The target is a Ser/Thr phosphatase family protein from Abiotrophia.

Target sequence: MNEKEAIALTKQEAFVIGDIHGMYHLLEELLTHWRPEDQQLIFVGDLIDRGPNSKATVEKVRELQASHGAICLCGNHEDMLLETLTDPENYFGRYKRNGGLTTISEFLETTPSRLEDQSGQLLSDCLKETQPWLQAWLESLPLYTEFGNFIIVHAGVNPEVDQWQDSSRRDFVWIREPFHTLPNKTGRPIIFGHTPIGRLNDDGQTHHVWHREGDLIGIDGGAVYGGHLLAVRINHETILETFCVPSDAPKVDD

Starting nanobody, numbered sequentially along the chain: QVQLVESGGALVQPGGSLRLSCAASGFISSFFAVRWYRQAPGKEREWVAAIIIVLDITTYEDSVKGRFTISRDDARNTVYLQMNSLKPEDTAVYYCAARDRDEPPDGGDEESFKHWGQGTQVTVSS

Here is the predicted structure of the unmutated complex.
């Protein structure tokens, strides 16, 4: 346990941030509500792809990991980038369809149009050559963390396995159903992102978290889709406060 | 066997400019990437700039970004490092290194580069 992890274990509160997808200016505004001396900073993942400033978002989170012991979970978008770096032939196609070229182009300091017709192998080789820290950093991202009674994950846990920790890597970063509808057997509240809460909330709104009887808490406000960037302030047992920053991205309609 | 020869190192005053050349004895199109490294006396060698040959993509270490520009001239089989706004901290021996297209890329592992120049001295007087 390094010094930053030890400090995180002694803090009385956490500040947990939902999916960002390169909406760096919204992250900057949201961070004005974070109190570093009192609150462990936790990101649920999906820092990258689709939005305009994935590189800046990653740089900021890495800075906060180093300076304040921030915890950043692996989202499915970080996992897709990692899969692309390790096996581009099989995984780049999916990553590209999910907005991966914007992120790659930012790291390579070029435009998506210059990369559109290039192979995943070439782009992976370029990232490895120019960003030698990236693969190791992605590999370092945990699939879950815990804070007091809370379980914190990117997508969810598999409700059909006996111990939630035995959920697969794919479950932790990709699950939607049956996680949202089956009973939560953990006995603990679970904070998660990945599924935009406009699809979960009865009113379709994104400025407030999704609750299922207080034991599932969805915080992906769909910031990159014109919703909100959300955070929750928690102590070891309860949600103390929620925050939202409205997005300036164009609203994505059905 | 491909050889790399650096040239253009000189003594300059702070704020000055230099252009370094890395001339290859073969085609630079046979490389995946060309990098500039530098090493000050008593210090570890550090990466400065890189060009990915096939895509003409350039990247830079943070302390030189905006001041240094890497470029290529295929007709002369030469890669350049244009250094502007030079500082005393830029004083070092500058090396170019190249990775062949058929070598696995590993980013920052200079031990995997098979082609190195002998270096050219850049001195920025304070």
């Amino acid at each position: 346990m390094n010094e930053k992890e030890a400090i995180a274990l002694t803090k009385q509160e956490a500040f947990v941030i939902g999916d960002i997808h390169g909406m760096y200016h919204l992250l900057e505004e949201l961070l004005t509500h974070w109190r570093p001396e009192d609150q462990q900073l936790i990101f649920v993942g999906d820092l990258i792809d689709r939005g305009p400033n994935s590189k800046a978002t990653v740089e900021k989170v890495r800075e906060l990991q180093a300076s304040h012991g921030a915890i950043c979970l692996c989202g499915n978008h970080e996992d897709m980038l990692l899969e692309t770096l390790t096996d581009p032939e099989n995984y780049f196609g999916r990553y590209k369809r999910n907005g991966g070229l914007t992120t790659i182009s930012e790291f390579l300091e070029t435009t998506p149009s210059r990369l559109e017709d290039q192979s995943g192998q070439l782009l992976s080789d370029c990232l490895k050559e120019t960003q030698p820290w990236l693969q190791a950093w992605l590999e370092s991202l945990p699939l879950y963390t815990e804070f007091g009674n809370f379980i914190i994950v990117h997508a969810g846990v598999n409700p059909e396995v006996d111990q939630w920790q035995d959920s697969s890597r794919r479950d932790f970063v990709w699950i939607r159903e049956p996680f949202h509808t089956l009973p939560n057997k953990t006995g603990r509240p679970i904070i998660f992102g990945h599924t935009p809460i406009g699809r979960l909330n009865d009113d379709g709104q994104t400025h407030h978290v999704w609750h299922r009887e207080g034991d599932l808490i969805g915080i992906d406000g769909g910031a990159v889709y014109g919703g909100h960037l959300l955070a929750v302030r928690i102590n070891h047992e309860t949600i103390l406060e929620t925050f939202c920053v409205p997005s300036d991205a164009p609203k994505v309609d059905d | 066997q491909v050889q790399l020869v650096e040239s253009g190192g000189a003594l300059v005053q702070p704020g000055g400019s230099l252009r370094l050349s890395c001339a290859a004895s073969g085609f630079i199109s046979s490389f995946f990437a060309v990098r500039w490294y530098r090493q000050a006396p008593g210090k570890e060698r550090e990466w400065v700039a890189a060009i990915i040959i096939v895509l003409d993509i350039t990247t830079y270490e943070d302390s030189v970004k905006g001041r240094f520009t890497i470029s290529r001239d295929d007709a002369r089989n030469t890669v350049y490092l244009q250094m502007n706004s030079l500082k005393p901290e830029d004083t070092a021996v500058y090396y170019c290194a190249a990775r062949d297209r058929d070598e696995p890329p590993d980013g920052g592992d200079e031990e995997s580069f098979k082609h190195w120049g002998q270096g050219t001295q850049v001195t920025v007087s304070s």

None of these binders was made or assayed, so every structure and outcome is a computed prediction.

## Candidate 1: A50K/P105G/D109G/F113Y

The starting nanobody served as the first template. In its CDR3, Pro105 rested on target Asp125 and Phe113 grazed target Glu129, while Asp109, like Ala50 in CDR2, had no steady partner. Together, the replacements were predicted to be beneficial, and this became the template.

Lys50 now hydrogen-bonded to the backbone of target Glu129, and Tyr113 also hydrogen-bonded to that residue. Neither glycine held a contact, but binder Arg99 gained a salt bridge to target Asp125. The new polar bonds plausibly outweighed the contacts given up by binder Ala33, Arg35, Ile52 and Pro105.

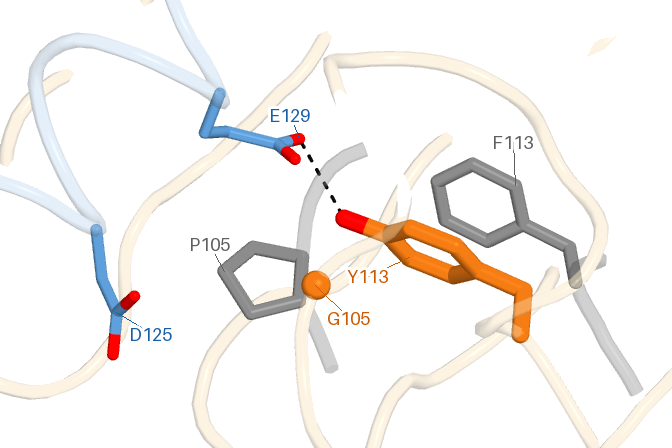
P105G and F113Y near target Asp125 and Glu129, with old side chains gray, new ones orange and target residues blue. Each close-up shows one of several predicted models, with close polar atoms joined by dashes; the description keeps to bonds found in a majority of the models.

## Candidate 2: K50H/I52G/Y113K

Binder Lys50 and Tyr113 hydrogen-bonded to target Glu129, and Ile52 in CDR2 lay against target Cys126 and Glu129. This candidate was a far poorer predicted binder than the template. It could not be placed reliably, perhaps because every replacement altered the surroundings of the same glutamate.

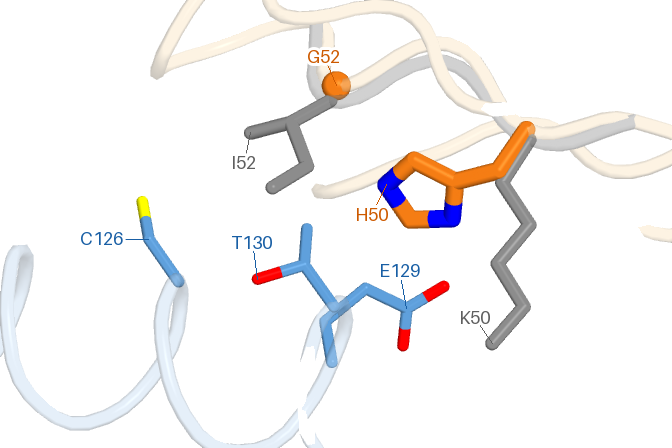
I52G and K50H, laid onto the template's pose, beside target Cys126, Glu129 and Thr130.

## Candidate 3: F32N/L55T/I57W/G107W

Phe32 in CDR1 covered target Asp125, Cys126 and Glu129. In CDR2, Leu55 touched target Gln118, Leu122 and Cys126 and made a backbone hydrogen bond to Arg114, while Ile57 met target Leu108. Gly107 in CDR3 skimmed target Lys128 and Pro132.

The set was predicted to be strongly deleterious, and no dependable pose emerged. Smaller polar residues at 32 and 55 may have removed needed hydrophobic surface, or the tryptophans may not have fitted.

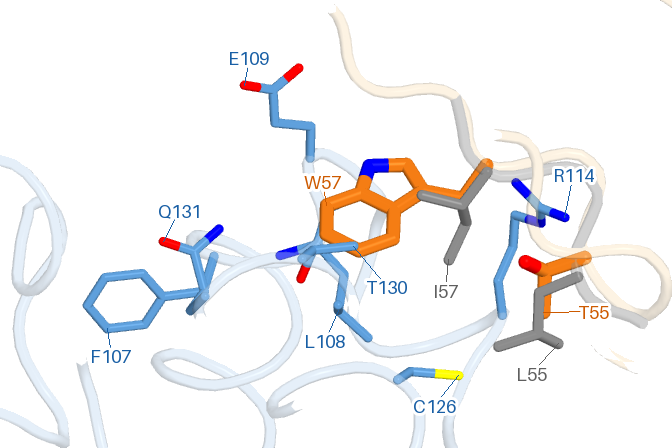
L55T and I57W, laid onto the template's pose, near target Leu108, Arg114, Cys126 and Thr130.

## Candidate 4: I57V/G109T

Binder Ile57 leaned on target Leu108, whereas Gly109 had no lasting contact. The result was a poorer predicted binder. Val57 only brushed target Leu108 and Thr130, and Thr109 found no partner. Looser hydrophobic packing is a possible cause, but binder Ile52, Arg99 and Tyr113 all gained contacts, so the explanation is incomplete.

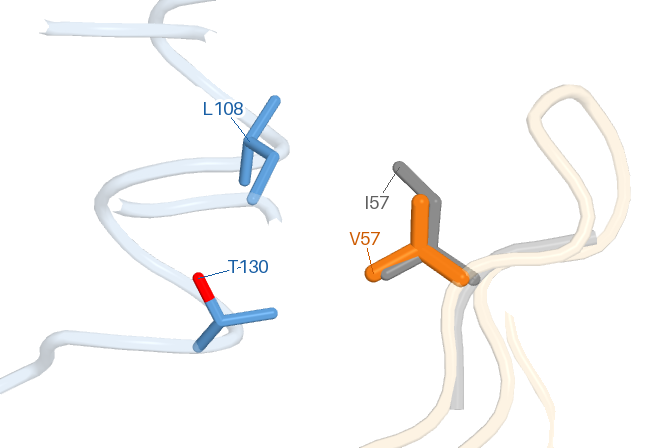
I57V beside target Leu108 and Thr130.

## Candidate 5: K50N/I52W

In the template, Lys50 reached the backbone of target Glu129, and Ile52 sat against target Cys126 and Glu129. Replacing both was predicted to be highly deleterious. No convincing complex was modelled. Asparagine may be too short for the lysine's hydrogen bond, and tryptophan too bulky so close to the target helix.

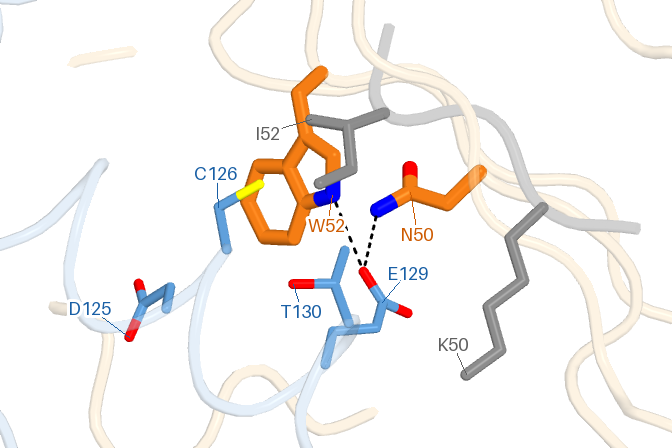
I52W and K50N with target Asp125, Cys126, Glu129 and Thr130.

## Candidate 6: I57V/S112A

Binder Ile57, the partner of target Leu108, was changed along with Ser112, a CDR3 residue without a steady contact. The pair was predicted to be deleterious, leaving candidate 1 as the template. Val57 still packed against target Leu108 and Ala112 engaged nothing, so the contacts do not explain the decline.

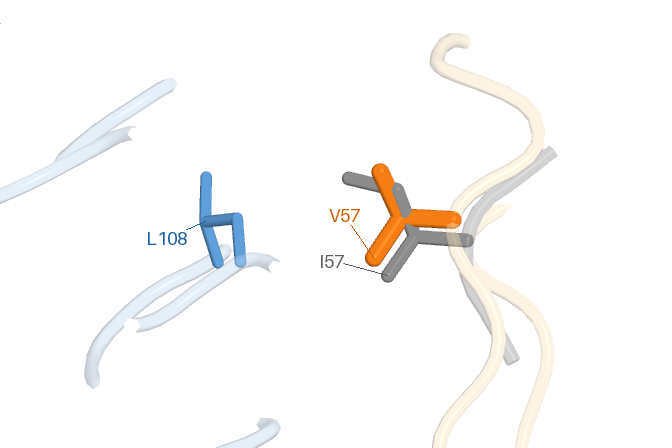
I57V next to target Leu108.

## Candidate 7: I57V/G107F

Binder Ile57 lay on target Leu108, and Gly107 only just reached target Lys128 and Pro132. This candidate was a better predicted binder and became the template.

Val57 kept its contact, while Phe107 spread across target Asp125, Lys128 and Glu129. Binder Arg99 lost its salt bridge to target Asp125. Charged side chains have nonpolar stems on which a ring can lie, and that added packing offers a plausible explanation, although neither replacement was tried alone.

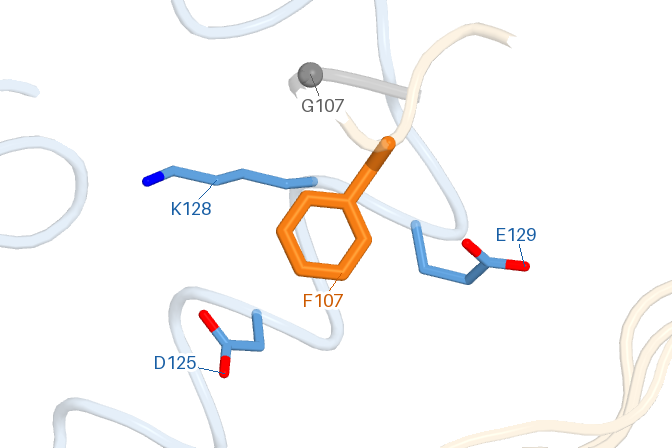
G107F with target Asp125, Lys128 and Glu129.

## Candidate 8: F32D/V57F

Binder Phe32 now spanned target Leu122, Asp125, Cys126 and Glu129, and Val57 touched target Leu108. These replacements gave a much poorer predicted binder, with no trustworthy pose. Aspartate would remove the ring and bring negative charge toward an already acidic patch, while phenylalanine at 57 might crowd its site.

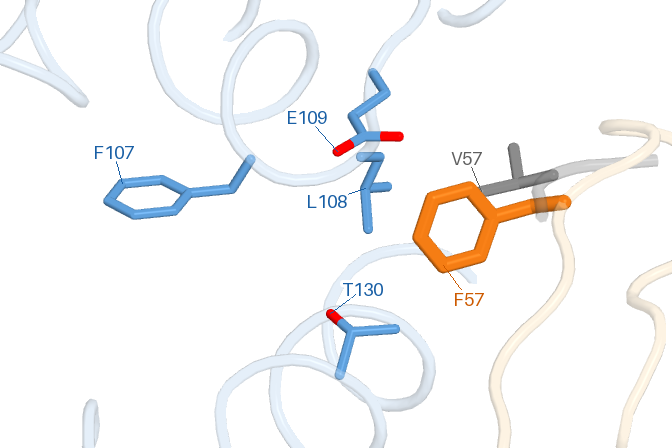
V57F among target Phe107, Leu108, Glu109 and Thr130.

## Candidate 9: F32V/V57I

The same binder residues were changed: Phe32, which lay along the target helix from Leu122 to Glu129, and Val57, beside target Leu108. The combination was predicted to be severely deleterious, and the binder's position became uncertain. Earlier templates had accommodated Ile57, so suspicion falls on position 32, where valine is hydrophobic but probably too small to stand in for the ring.

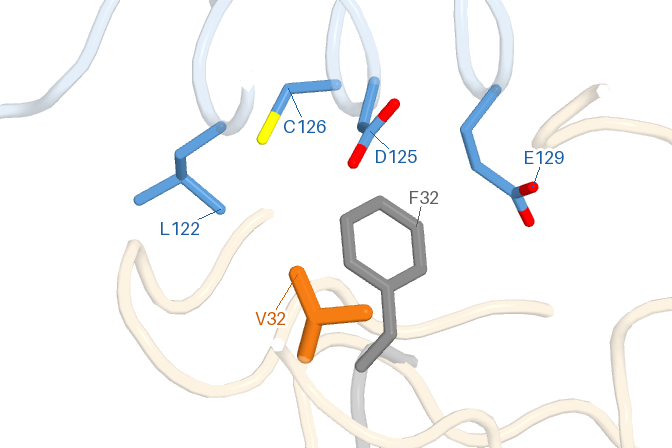
F32V facing target Leu122, Asp125, Cys126 and Glu129.

## Candidate 10: A33K/K50G/V54G/Y113L

Target Glu129 was lightly touched by binder Ala33 and hydrogen-bonded by Lys50 and Tyr113, while binder Val54 rested on target Leu122. A far poorer predicted binder resulted, and it could not be docked with confidence. Glycine and leucine have no side-chain donors to offer the glutamate, though added bulk at 33 or lost packing at 54 could also have mattered.

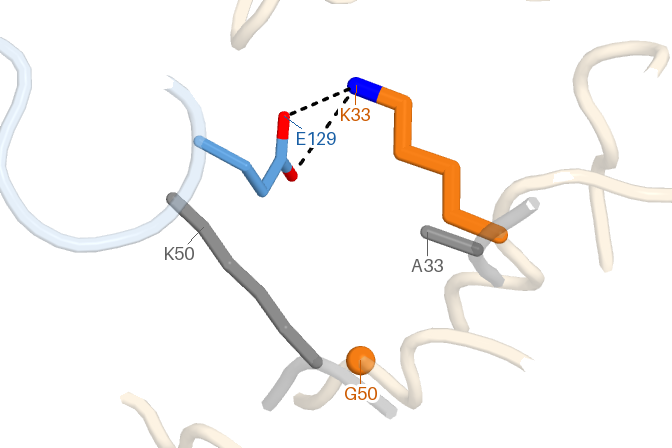
A33K and K50G around target Glu129.

## Candidate 11: I52L/V54E/S112G

Binder Ile52 contacted target Cys126 and Glu129, Val54 contacted target Leu122, and Ser112 had no regular partner. The replacements were predicted to be beneficial, and all were carried into the new template.

Leu52 kept the old contacts and also reached target Thr130. Glu54 still lay against target Leu122, presumably through its methylene groups, and Gly112 made no steady contact. Leucine's different branching may fit the helix better, but its share cannot be separated from the others.

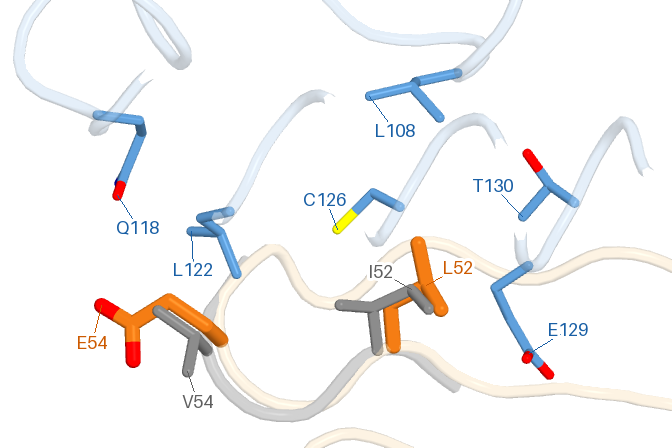
I52L and V54E near target Leu122, Cys126, Glu129 and Thr130.

## Candidate 12: K50A/D56G/P104T/F107G

Binder Lys50 held target Glu129, and Phe107 covered target Asp125, Lys128 and Glu129. Binder Asp56 grazed target Arg114, and Pro104 had no stable contact. This set was predicted to be strongly deleterious.

Ala50 and Gly56 engaged nothing, Gly107 merely brushed target Lys128, and Leu55 lost its contact with target Leu115. Thr104 hydrogen-bonded to target Asp125, and binder Thr59 and Arg99 gained contacts, but these apparently could not make up for the losses.

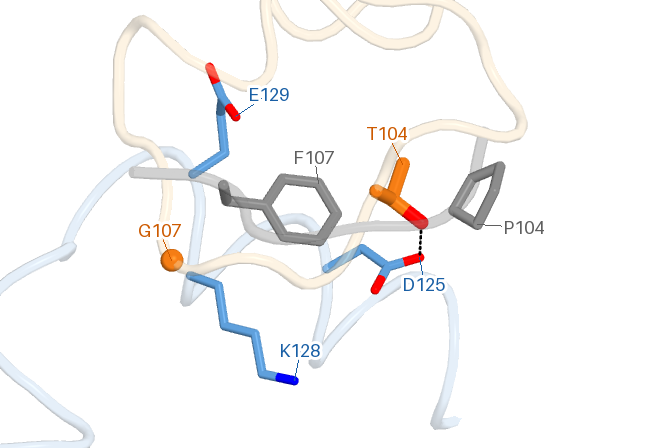
F107G and P104T beside target Asp125, Lys128 and Glu129.

## Candidate 13: E54R/F107W

Binder Glu54 sat on target Leu122, and Phe107 on target Asp125, Lys128 and Glu129. Compared with the template, this was a much poorer predicted binder.

The nanobody adopted a different pose. Arg54 touched target Cys126 and formed a salt bridge with Glu129, while Trp107 moved to target Lys55, Glu59 and Trp133, with a backbone hydrogen bond to that lysine. The arginine may have been drawn toward the acidic patch, or the larger ring may not have fitted the old site.

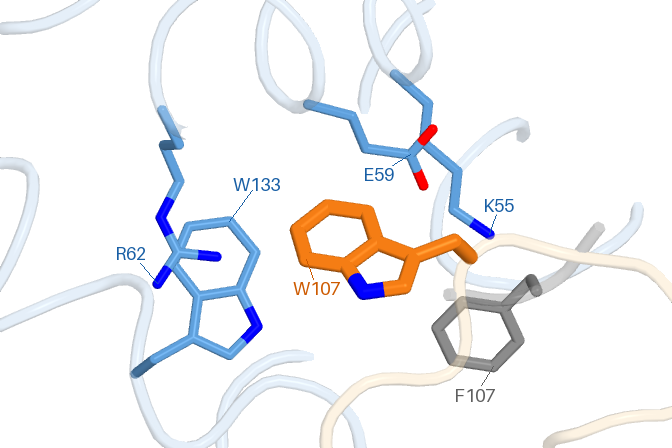
F107W near target Lys55, Glu59, Arg62 and Trp133, with the template laid onto the new pose.

## Candidate 14: R35K/L52Y/F107K

Arg35 in CDR1 formed a salt bridge with target Glu129. Binder Leu52 and Phe107 flanked that glutamate, the first also touching target Cys126 and Thr130, the second target Asp125 and Lys128. The replacements were predicted to be highly deleterious and left no reliable pose. Lysine lacks both arginine's forked hydrogen-bonding group and phenylalanine's flat face, and tyrosine may be too large at 52.

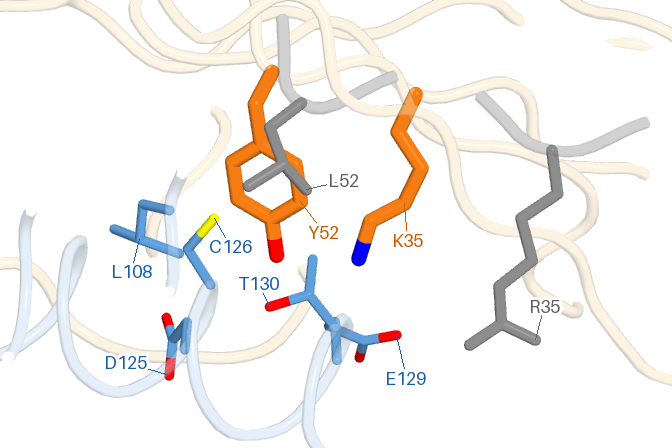
L52Y and R35K near target Asp125, Cys126, Glu129 and Thr130.

## The final design

Candidate 11 was the best overall and a far better predicted binder than the start, with a moderately confident modelled interface. It carried A50K/I52L/V54E/I57V/P105G/G107F/D109G/S112G/F113Y.

Final sequence: QVQLVESGGALVQPGGSLRLSCAASGFISSFFAVRWYRQAPGKEREWVAKILIELDVTTYEDSVKGRFTISRDDARNTVYLQMNSLKPEDTAVYYCAARDRDEPGDFGGEEGYKHWGQGTQVTVSS

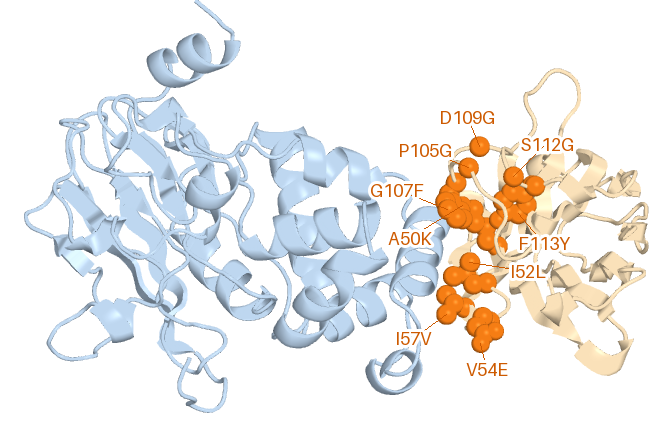
The final complex, with the target pale blue, the binder pale orange and side chains that differ from the start as orange spheres.

## What this target wants

The predictions favored a binder that covered the target helix from Leu122 to Thr130 and surrounded its Glu129 with polar partners. Binder Arg35 supplied a salt bridge, Tyr113 a hydrogen bond, and Lys50 a bond to the glutamate's backbone.

Around that center, they favored hydrophobic side chains of fitting size. On the binder, this meant phenylalanines at 32 and 107 along the helix, leucines at 52 and 55 near target Cys126, and valine or isoleucine at 57 against target Leu108. Position 54 accepted valine or glutamate beside target Leu122.

The warnings are less certain, because replacements always came in groups. The predictions disfavored binders that lost the ring at 32, gave up Lys50 or Tyr113, or put aromatics at 52 or 57. The same held for glycine at 52 or 54, arginine at 54, and exchanging Phe107 for glycine, lysine or tryptophan.